Fitting a nanobody to ribosomal protein uS10

An exposed strand beside a helix poses a mixed chemical problem for a binder. Backbone groups need hydrogen-bonding partners, nonpolar side chains need cover, and nearby charges must be paired or left in water. The small ribosomal subunit protein uS10 presented such a surface to the nanobody considered here. All structures and outcomes were computed, and none was measured by experiment.

Target sequence: MSLASRRKVRIRLYGTNPADLDQVAREIVDLAKKMGVAVRGPIPLPTKRLMVTVRRAPSGQGYHTFDHWELRISKRLIDIEASERVLRRLMTIRVPDTVKIELQLI

Starting nanobody sequence: QVQLQESGGGLVQPGGSLRLSCAASGFEDLGFALSWVRQAPGEGREWVSAITWNGNITYYADSVKGRFTIARDNVKNTLYLLMDSLKSDDTAVYYCARADYLSPRLSAFDIWGQGTQVTVSS

This is the structural model for those sequences.
């Protein structure tokens, strides 16, 4: 007897462009719904913010100005039923360069 | 015809790092998924990690997540497995394998390499 056939795949999506990220997440959820497969999400996770502060050259006024460069990494989580059919269909999703996907069998 | 050839195995101390390579030949590799599978002495084969041909989607077994990184060089048709924080129970023959979809199931693999030995020992 095996209950392991009800395992799930956790899909972690990362991106610097939230519009692209949400579009890919929507495509994954829509795919699951068309297949009649259980799906949870997309669940937004905390955005990671990476900042680099660079001191500009001094002005003639004797005080400092700074440039801030911020990289925001948006994250989404989708859990979907693990099956051969699902995994085959996930390969058909077009993923733009701004989005990375990592799967984990749970 | 598609052929897979692993290299880069060796002896390493616990906590060490190693990079495995798998050279793929044949244009039929396009549109498939490539995996690393390992077999410890006296054990069955265990799926480790997979990546789609175009490199957009990666997939890891729980036992290696956070320590191993799968990568692909499309120019060289080479699959890599970067192994960090190696443990003694990572000792195994590591195989490169192909499936027609991104799968952790051993029955999905239709082409196998010959394997490369990784030994983690103090």
């Amino acid at each position: 007897m095996s209950l392991a056939s009800r395992r799930k795949v956790r899909i972690r999506l990362y991106g610097t462009n939230p519009a692209d990220l949400d579009q890919v997440a929507r495509e994954i959820v829509d795919l699951a719904k068309k297949m009649g497969v259980a799906v949870r999400g997309p669940i937004p996770l905390p955005t990671k913010r990476l900042m680099v502060t660079v001191r500009r050259a001094p002005s003639g006024q004797g005080y400092h100005t700074f440039d801030h460069w911020e990289l925001r990494i948006s994250k989404r989580l989708i859990d979907i039923e693990a099956s051969e059919r699902v995994l085959r269909r996930l390969m058909t999703i077009r993923v733009p360069d701004t989005v990375k996907i990592e799967l984990q069998l749970i | 015809q598609v052929q897979l050839q692993e290299s880069g195995g060796g002896l390493v101390q616990p906590g060490g790092s190693l990079r495995l390579s798998c050279a793929a030949s044949g244009f039929e590799d396009l549109g498939f998924a490539l995996s690393w599978v390992r077999q410890a002495p006296g054990e069955g084969r265990e799926w480790v990690s997979a990546i789609t041909w175009n490199g957009n989607i990666t997939y890891y077994a729980d036992s290696v997540k956070g320590r191993f990184t799968i990568a692909r060089d499309n120019v060289k048709n080479t699959l890599y497995l970067l192994m960090d924080s190696l443990k003694s129970d990572d000792t195994a023959v590591y195989y490169c394998a192909r499936a027609d979809y991104l799968s952790p199931r051993l029955s999905a693999f239709d082409i196998w390499g010959q394997g490369t030995q990784v030994t983690v020992s103090s």

Residues were numbered sequentially along each chain, without an antibody numbering scheme. In the starting model, the binder's CDR2 loop and adjoining framework lay along the target strand from Ile101 to Leu105, while CDR3 met the target helix bearing Glu84, Leu87, Arg88 and Met91. Each design was made from, and compared with, the best design so far, called the template.

The variant with isoleucine 57 to glutamine and threonine 58 to valine was predicted to bind the target far worse. In the template's CDR2, Ile57 rested against target Ile101 and Leu103, and Thr58 formed backbone hydrogen bonds with the same residues. The variant could not be placed reliably. Burying a polar amide among nonpolar side chains may have been costly, although the effect of the valine was not separated.

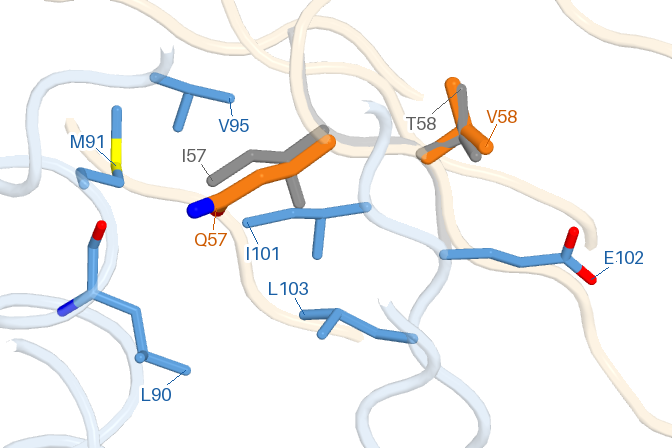
Isoleucine 57 to glutamine and threonine 58 to valine are overlaid on the template's pose near target Ile101, Glu102 and Leu103, with old side chains gray, new ones orange and target residues blue. Each close-up shows one of several predicted models, with close polar atoms joined by dashes; the text counts only contacts that most of the models share.

With phenylalanine 32 to glycine and leucine 102 to tryptophan, the predicted strength of binding shrank greatly. Binder Phe32, in CDR1, had only grazed target Met91, whereas binder Leu102, in CDR3, had packed against it. No dependable model of the new complex emerged. The indole may have been too bulky, or removing the phenyl ring may have left the loops unsupported.

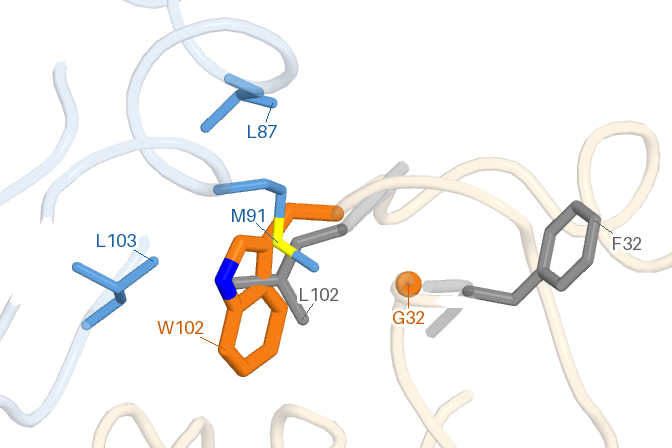
Leucine 102 to tryptophan and phenylalanine 32 to glycine are shown with target Leu87, Met91 and Leu103.

After mutation of phenylalanine 32 to threonine and tyrosine 59 to aspartate, the computed affinity decreased sharply. Binder Tyr59, in CDR2, had covered target Leu103, Gln104 and Leu105. The new contacts were uncertain, but a carboxylate would be expensive to strip of water beside these leucines. The loss of binder Phe32 could also have contributed.

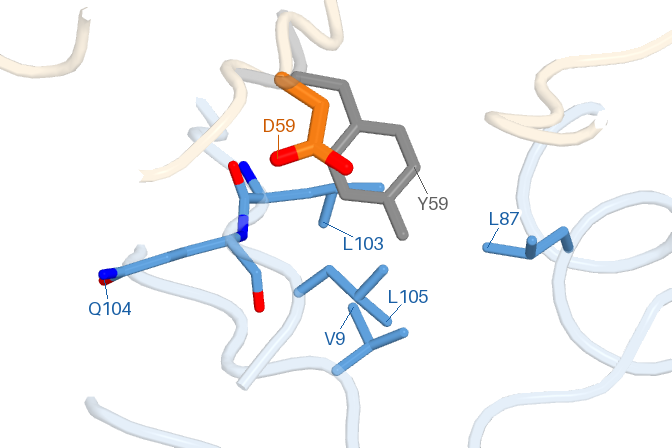
Tyrosine 59 to aspartate is overlaid on the template's pose beside target Leu103, Gln104 and Leu105.

The modelled affinity conferred by tyrosine 101 to aspartate and leucine 102 to tryptophan trailed far behind that of the template. Binder Tyr101, in CDR3, had lain across target Glu84, Leu87 and Arg88, and the variant found no convincing position. Aspartate offered less packing surface and might have repelled target Glu84, while tryptophan again risked crowding target Met91.

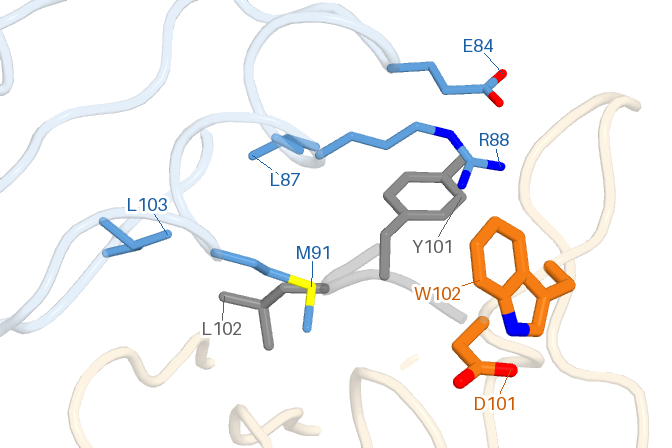
Tyrosine 101 to aspartate and leucine 102 to tryptophan are overlaid on the template's pose near target Glu84, Leu87, Arg88 and Met91.

The variant with leucine 30 to serine and tyrosine 59 to valine was predicted to bind better, and it became the template. Binder position 30, in CDR1, had no consistent target contact before or after. Binder Val59 still met target Leu103 but fell short of Gln104 and Leu105, and binder Asp62 lost its hydrogen bond to target Gln104. The contacts therefore did not explain the gain. Valine's preference for strand conformations, or a more polar CDR1, may have helped.

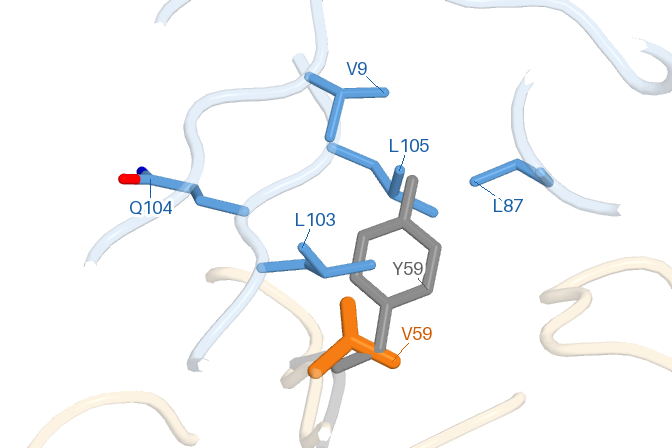
Tyrosine 59 to valine is shown with target Leu103, Gln104 and Leu105.

With threonine 58 to tyrosine and tyrosine 101 to isoleucine, the predicted strength of binding grew greatly. Binder Tyr58 gave up threonine's side-chain hydrogen bond to the backbone of target Ile101, but it kept the backbone pairing and laid its ring against target Ile101 and Glu102. Binder Tyr60 left target Glu102, and binder Asn56 gained a hydrogen bond to target Lys100.

In CDR3, the isoleucine lost tyrosine's hydrogen bond to target Glu84, retained packing against Glu84 and Arg88, and also reached Leu87. A closer fit on the strand, the helix or both could have accounted for the gain. Both mutations joined binder Ser30 and Val59 in the new template.

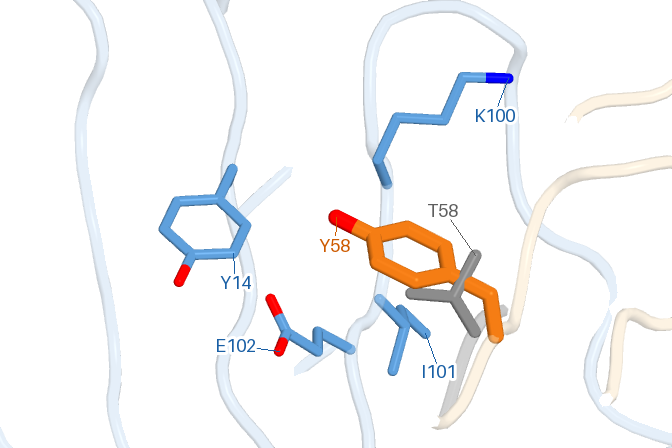
Threonine 58 to tyrosine is shown with target Tyr14, Lys100, Ile101 and Glu102.

After mutation of glycine 55 to tyrosine and asparagine 56 to methionine, the computed affinity decreased steeply. In CDR2, Gly55 had merely brushed target Lys100, but Asn56 had hydrogen-bonded to that lysine and to the backbone of target Val95 and Ile101. The variant's placement was unresolved. Methionine lacked the amide needed for the side-chain bonds, and tyrosine may have strained a turn suited to glycine.

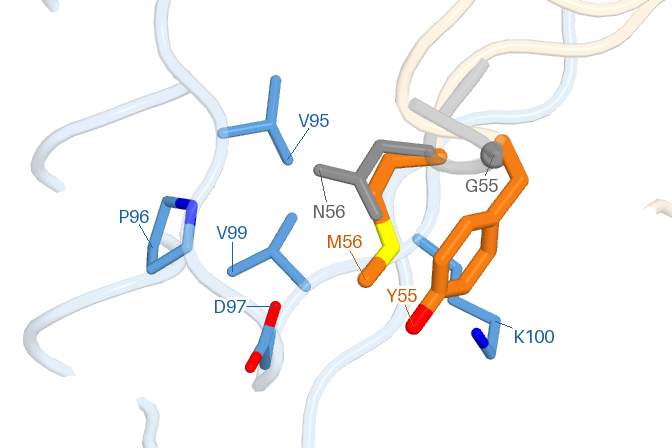
Asparagine 56 to methionine and glycine 55 to tyrosine are shown with target Val95, Pro96, Asp97 and Lys100.

The expected affinity conferred by glycine 55 to aspartate and arginine 105 to lysine fell far below the template's. Binder Arg105, in CDR3, had packed against target Glu84 and formed a salt bridge with it. No trustworthy contacts could be assigned to the variant. Because lysine preserved the positive charge, loss of the flexible glycine seemed the likelier cause.

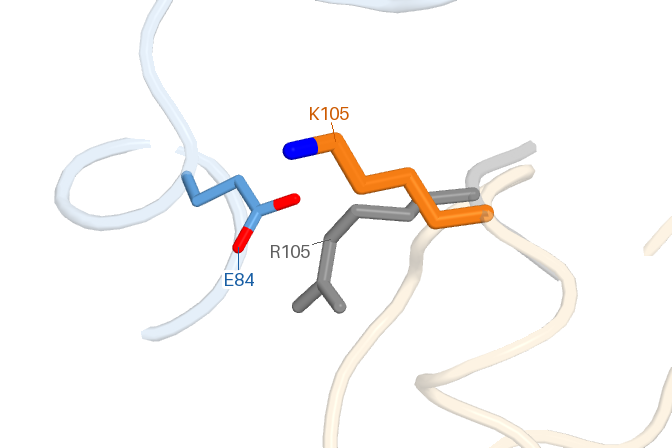
Arginine 105 to lysine is overlaid on the template's pose beside target Glu84.

The variant with isoleucine 57 to valine and isoleucine 101 to arginine was predicted to bind far worse. Binder Val57 still touched target Ile101 and Leu103, though with a smaller side chain. Binder Arg101 formed a salt bridge with target Glu84, but it lost the packing against target Leu87 and brought positive charge close to target Arg88. Repulsion and thinner nonpolar packing may have outweighed the new ion pair.

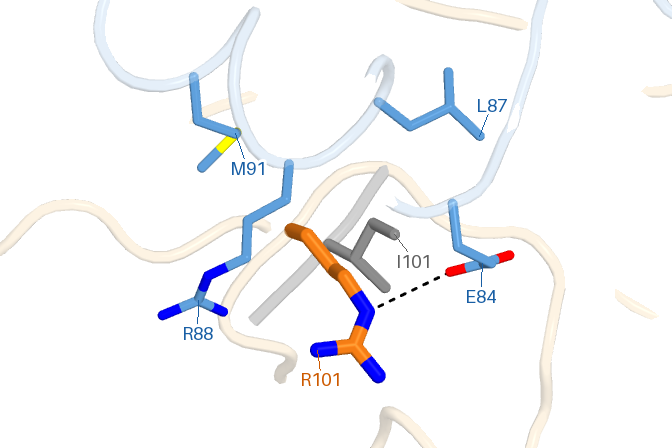
Isoleucine 101 to arginine is shown with target Glu84, Leu87, Arg88 and Met91.

With valine 59 to methionine and arginine 105 to asparagine, the predicted strength of binding persisted at about the same level, and the template was retained. Binder Met59 covered target Leu103 as valine had, while binder Asn105 replaced the salt bridge and packing at target Glu84 with a hydrogen bond. Both positions appeared to tolerate a substitute that served the same partner, although opposing effects could have cancelled.

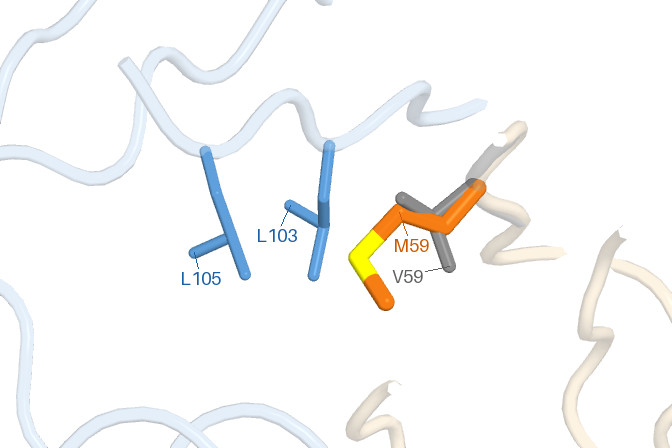
Valine 59 to methionine is shown with target Leu103 and Leu105.

After mutation of glycine 55 to valine and isoleucine 57 to leucine, the modelled affinity decreased greatly. No reliable complex was obtained. Leucine kept the nonpolar character of binder Ile57, but its different branching may have fitted target Ile101 and Leu103 poorly. Alternatively, valine may have prevented the backbone conformation that binder Gly55 adopted near target Lys100.

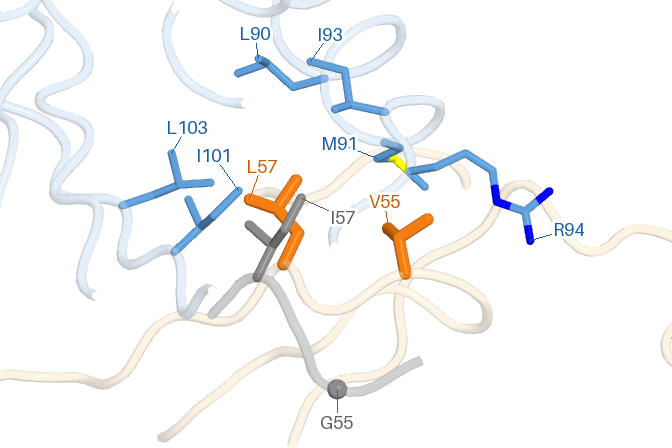
Isoleucine 57 to leucine and glycine 55 to valine are shown with target Leu90, Met91, Ile101 and Leu103.

The computed affinity conferred by asparagine 56 to aspartate and proline 104 to asparagine trailed the template's by a wide margin. The variant's orientation on the target was uncertain. Aspartate resembled binder Asn56 in shape, but its side chain could not donate a hydrogen bond, which may have broken the link to the backbone of target Val95. Binder Pro104 had leaned on target Leu105, and replacing it may also have loosened CDR3.

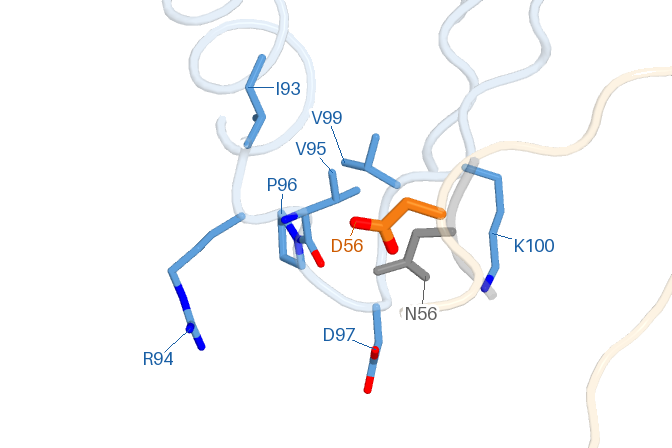
Asparagine 56 to aspartate is overlaid on the template's pose near target Val95, Asp97 and Lys100.

The variant with glycine 31 to valine and aspartate 100 to tryptophan was expected to bind far worse. Binder Val31, in CDR1, turned a glancing contact with target Met91 into packing. However, the salt bridge from binder Asp100 to target Arg88 disappeared, and the tryptophan only skimmed Arg88 and Met91. Binder Asn56 also lost its bond to target Lys100, and binder Ile101 lost its packing against target Leu87. The added nonpolar bulk apparently did not repay these losses.

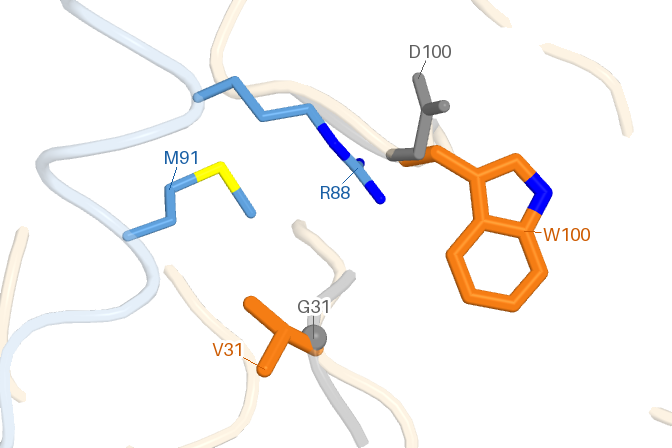
Aspartate 100 to tryptophan and glycine 31 to valine are shown with target Arg88 and Met91.

With tyrosine 58 to serine and isoleucine 101 to tyrosine, the predicted strength of binding shrank sharply. Binder Ser58 kept the backbone pairing but no longer covered target Ile101 and Glu102. Binder Tyr60 returned to that glutamate, and binder Asn56 lost its hydrogen bonds to target Val95 and Lys100. Since binder Tyr101 met the same helix residues as isoleucine had, the contacts pointed toward the missing ring at position 58, without isolating it.

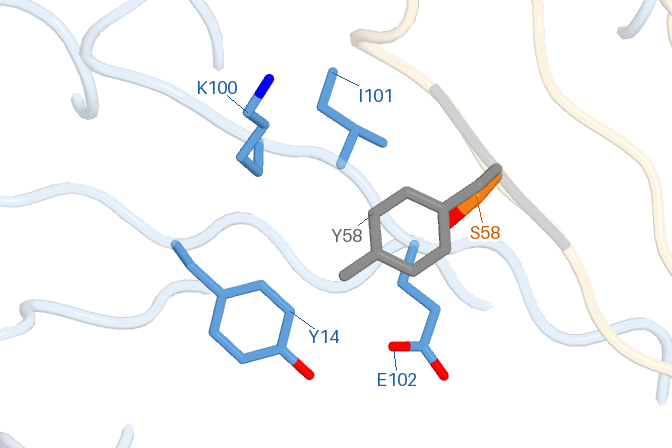
Tyrosine 58 to serine is shown with target Tyr14, Lys100, Ile101 and Glu102.

After mutation of tyrosine 58 to threonine and isoleucine 101 to leucine, the computed affinity decreased greatly. Threonine, like serine, kept only the backbone pairing, with the same changes at binder Asn56 and Tyr60. Binder Leu101 retained the helix contacts and added target Met91, but binder Arg105 lost its salt bridge to target Glu84 and approached the like charge of target Arg7. Broader contact at one position thus seemed unable to offset disturbances elsewhere.

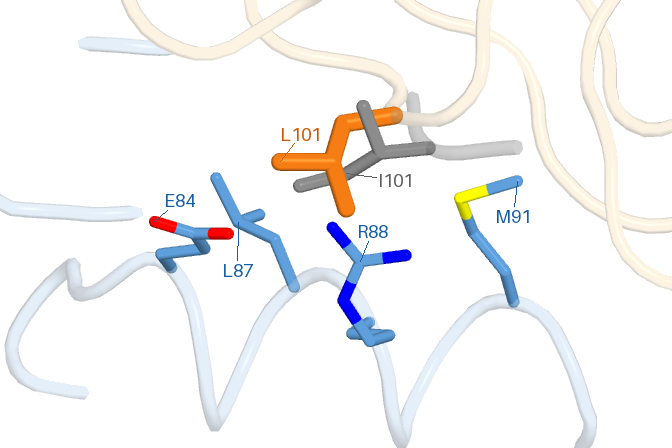
Isoleucine 101 to leucine is shown with target Glu84, Leu87, Arg88 and Met91.

The modelled affinity conferred by tyrosine 58 to arginine and aspartate 100 to asparagine lagged far behind the template's. These mutations removed both the ring that covered target Ile101 and Glu102 and the charge that paired with target Arg88. No credible binding arrangement was found, perhaps because the strand and helix contacts were disrupted together.

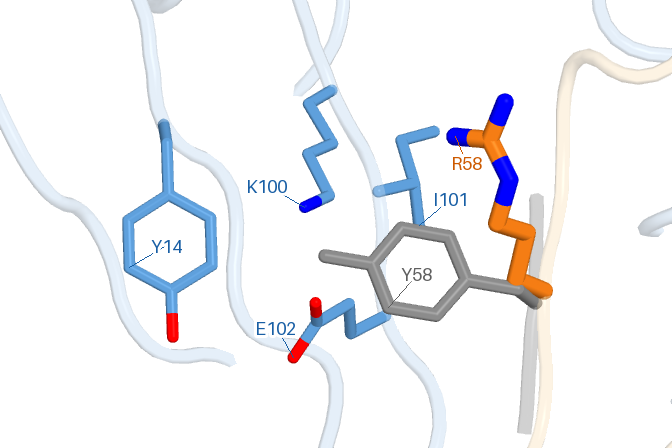
Tyrosine 58 to arginine is shown with target Tyr14, Lys100, Ile101 and Glu102.

The variant with aspartate 100 to asparagine and serine 103 to asparagine was predicted to bind worse. Binder Asn100 held target Arg88 through a hydrogen bond in place of the salt bridge. Binder Asn103, also in CDR3, packed against target Leu87, which serine had scarcely reached. Meanwhile, binder Ile101 lost its packing against that leucine, as did binder Thr52 against target Met91. The missing charge and the rearranged packing were both plausible causes.

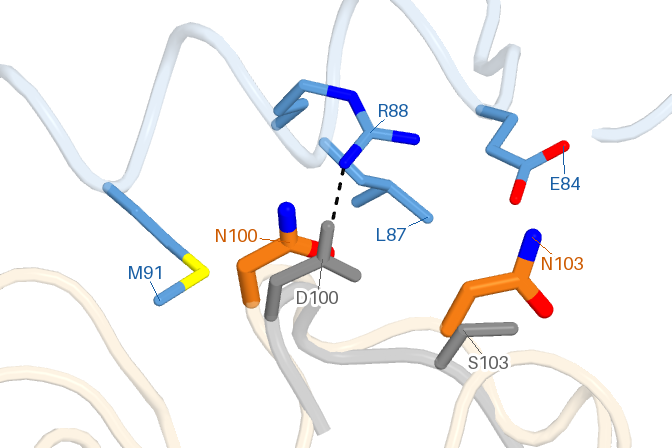
Aspartate 100 to asparagine and serine 103 to asparagine are shown with target Glu84, Leu87, Arg88 and Met91.

The best design overall carried leucine 30 to serine, threonine 58 to tyrosine, tyrosine 59 to valine and tyrosine 101 to isoleucine. It was predicted to bind far better than the starting nanobody, and its interface was modelled with moderate confidence.

Final nanobody sequence: QVQLQESGGGLVQPGGSLRLSCAASGFEDSGFALSWVRQAPGEGREWVSAITWNGNIYVYADSVKGRFTIARDNVKNTLYLLMDSLKSDDTAVYYCARADILSPRLSAFDIWGQGTQVTVSS

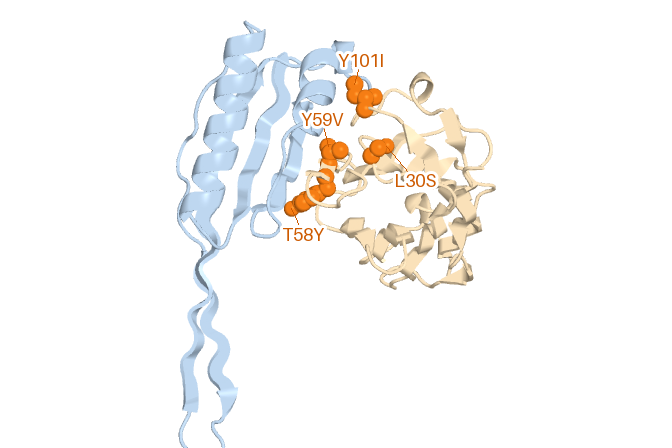
The whole final complex is shown with the target pale blue, the binder pale orange and the side chains that differ from the start as orange spheres.

The predictions favored a binder that paired its CDR2 backbone with the target strand and covered the side chains there. On the binder, this meant a flexible glycine at 55, a hydrogen-bonding asparagine at 56, isoleucine at 57, a tyrosine ring at 58, and a nonpolar valine or methionine at 59. Against the helix, they favored binder Asp100 opposite target Arg88, binder Ile101 over target Glu84, Leu87 and Arg88, and binder Leu102 on target Met91. Binder Pro104 supplied packing against target Leu105, and either arginine or asparagine at binder position 105 served target Glu84.

Because mutations came in pairs, these preferences remained inferences. The predictions disfavored designs that replaced binder Gly55 or Asn56, put glutamine at 57 or aspartate at 59, removed the ring at 58 or the charge at 100, placed either charge at 101, or introduced tryptophan beside the target helix.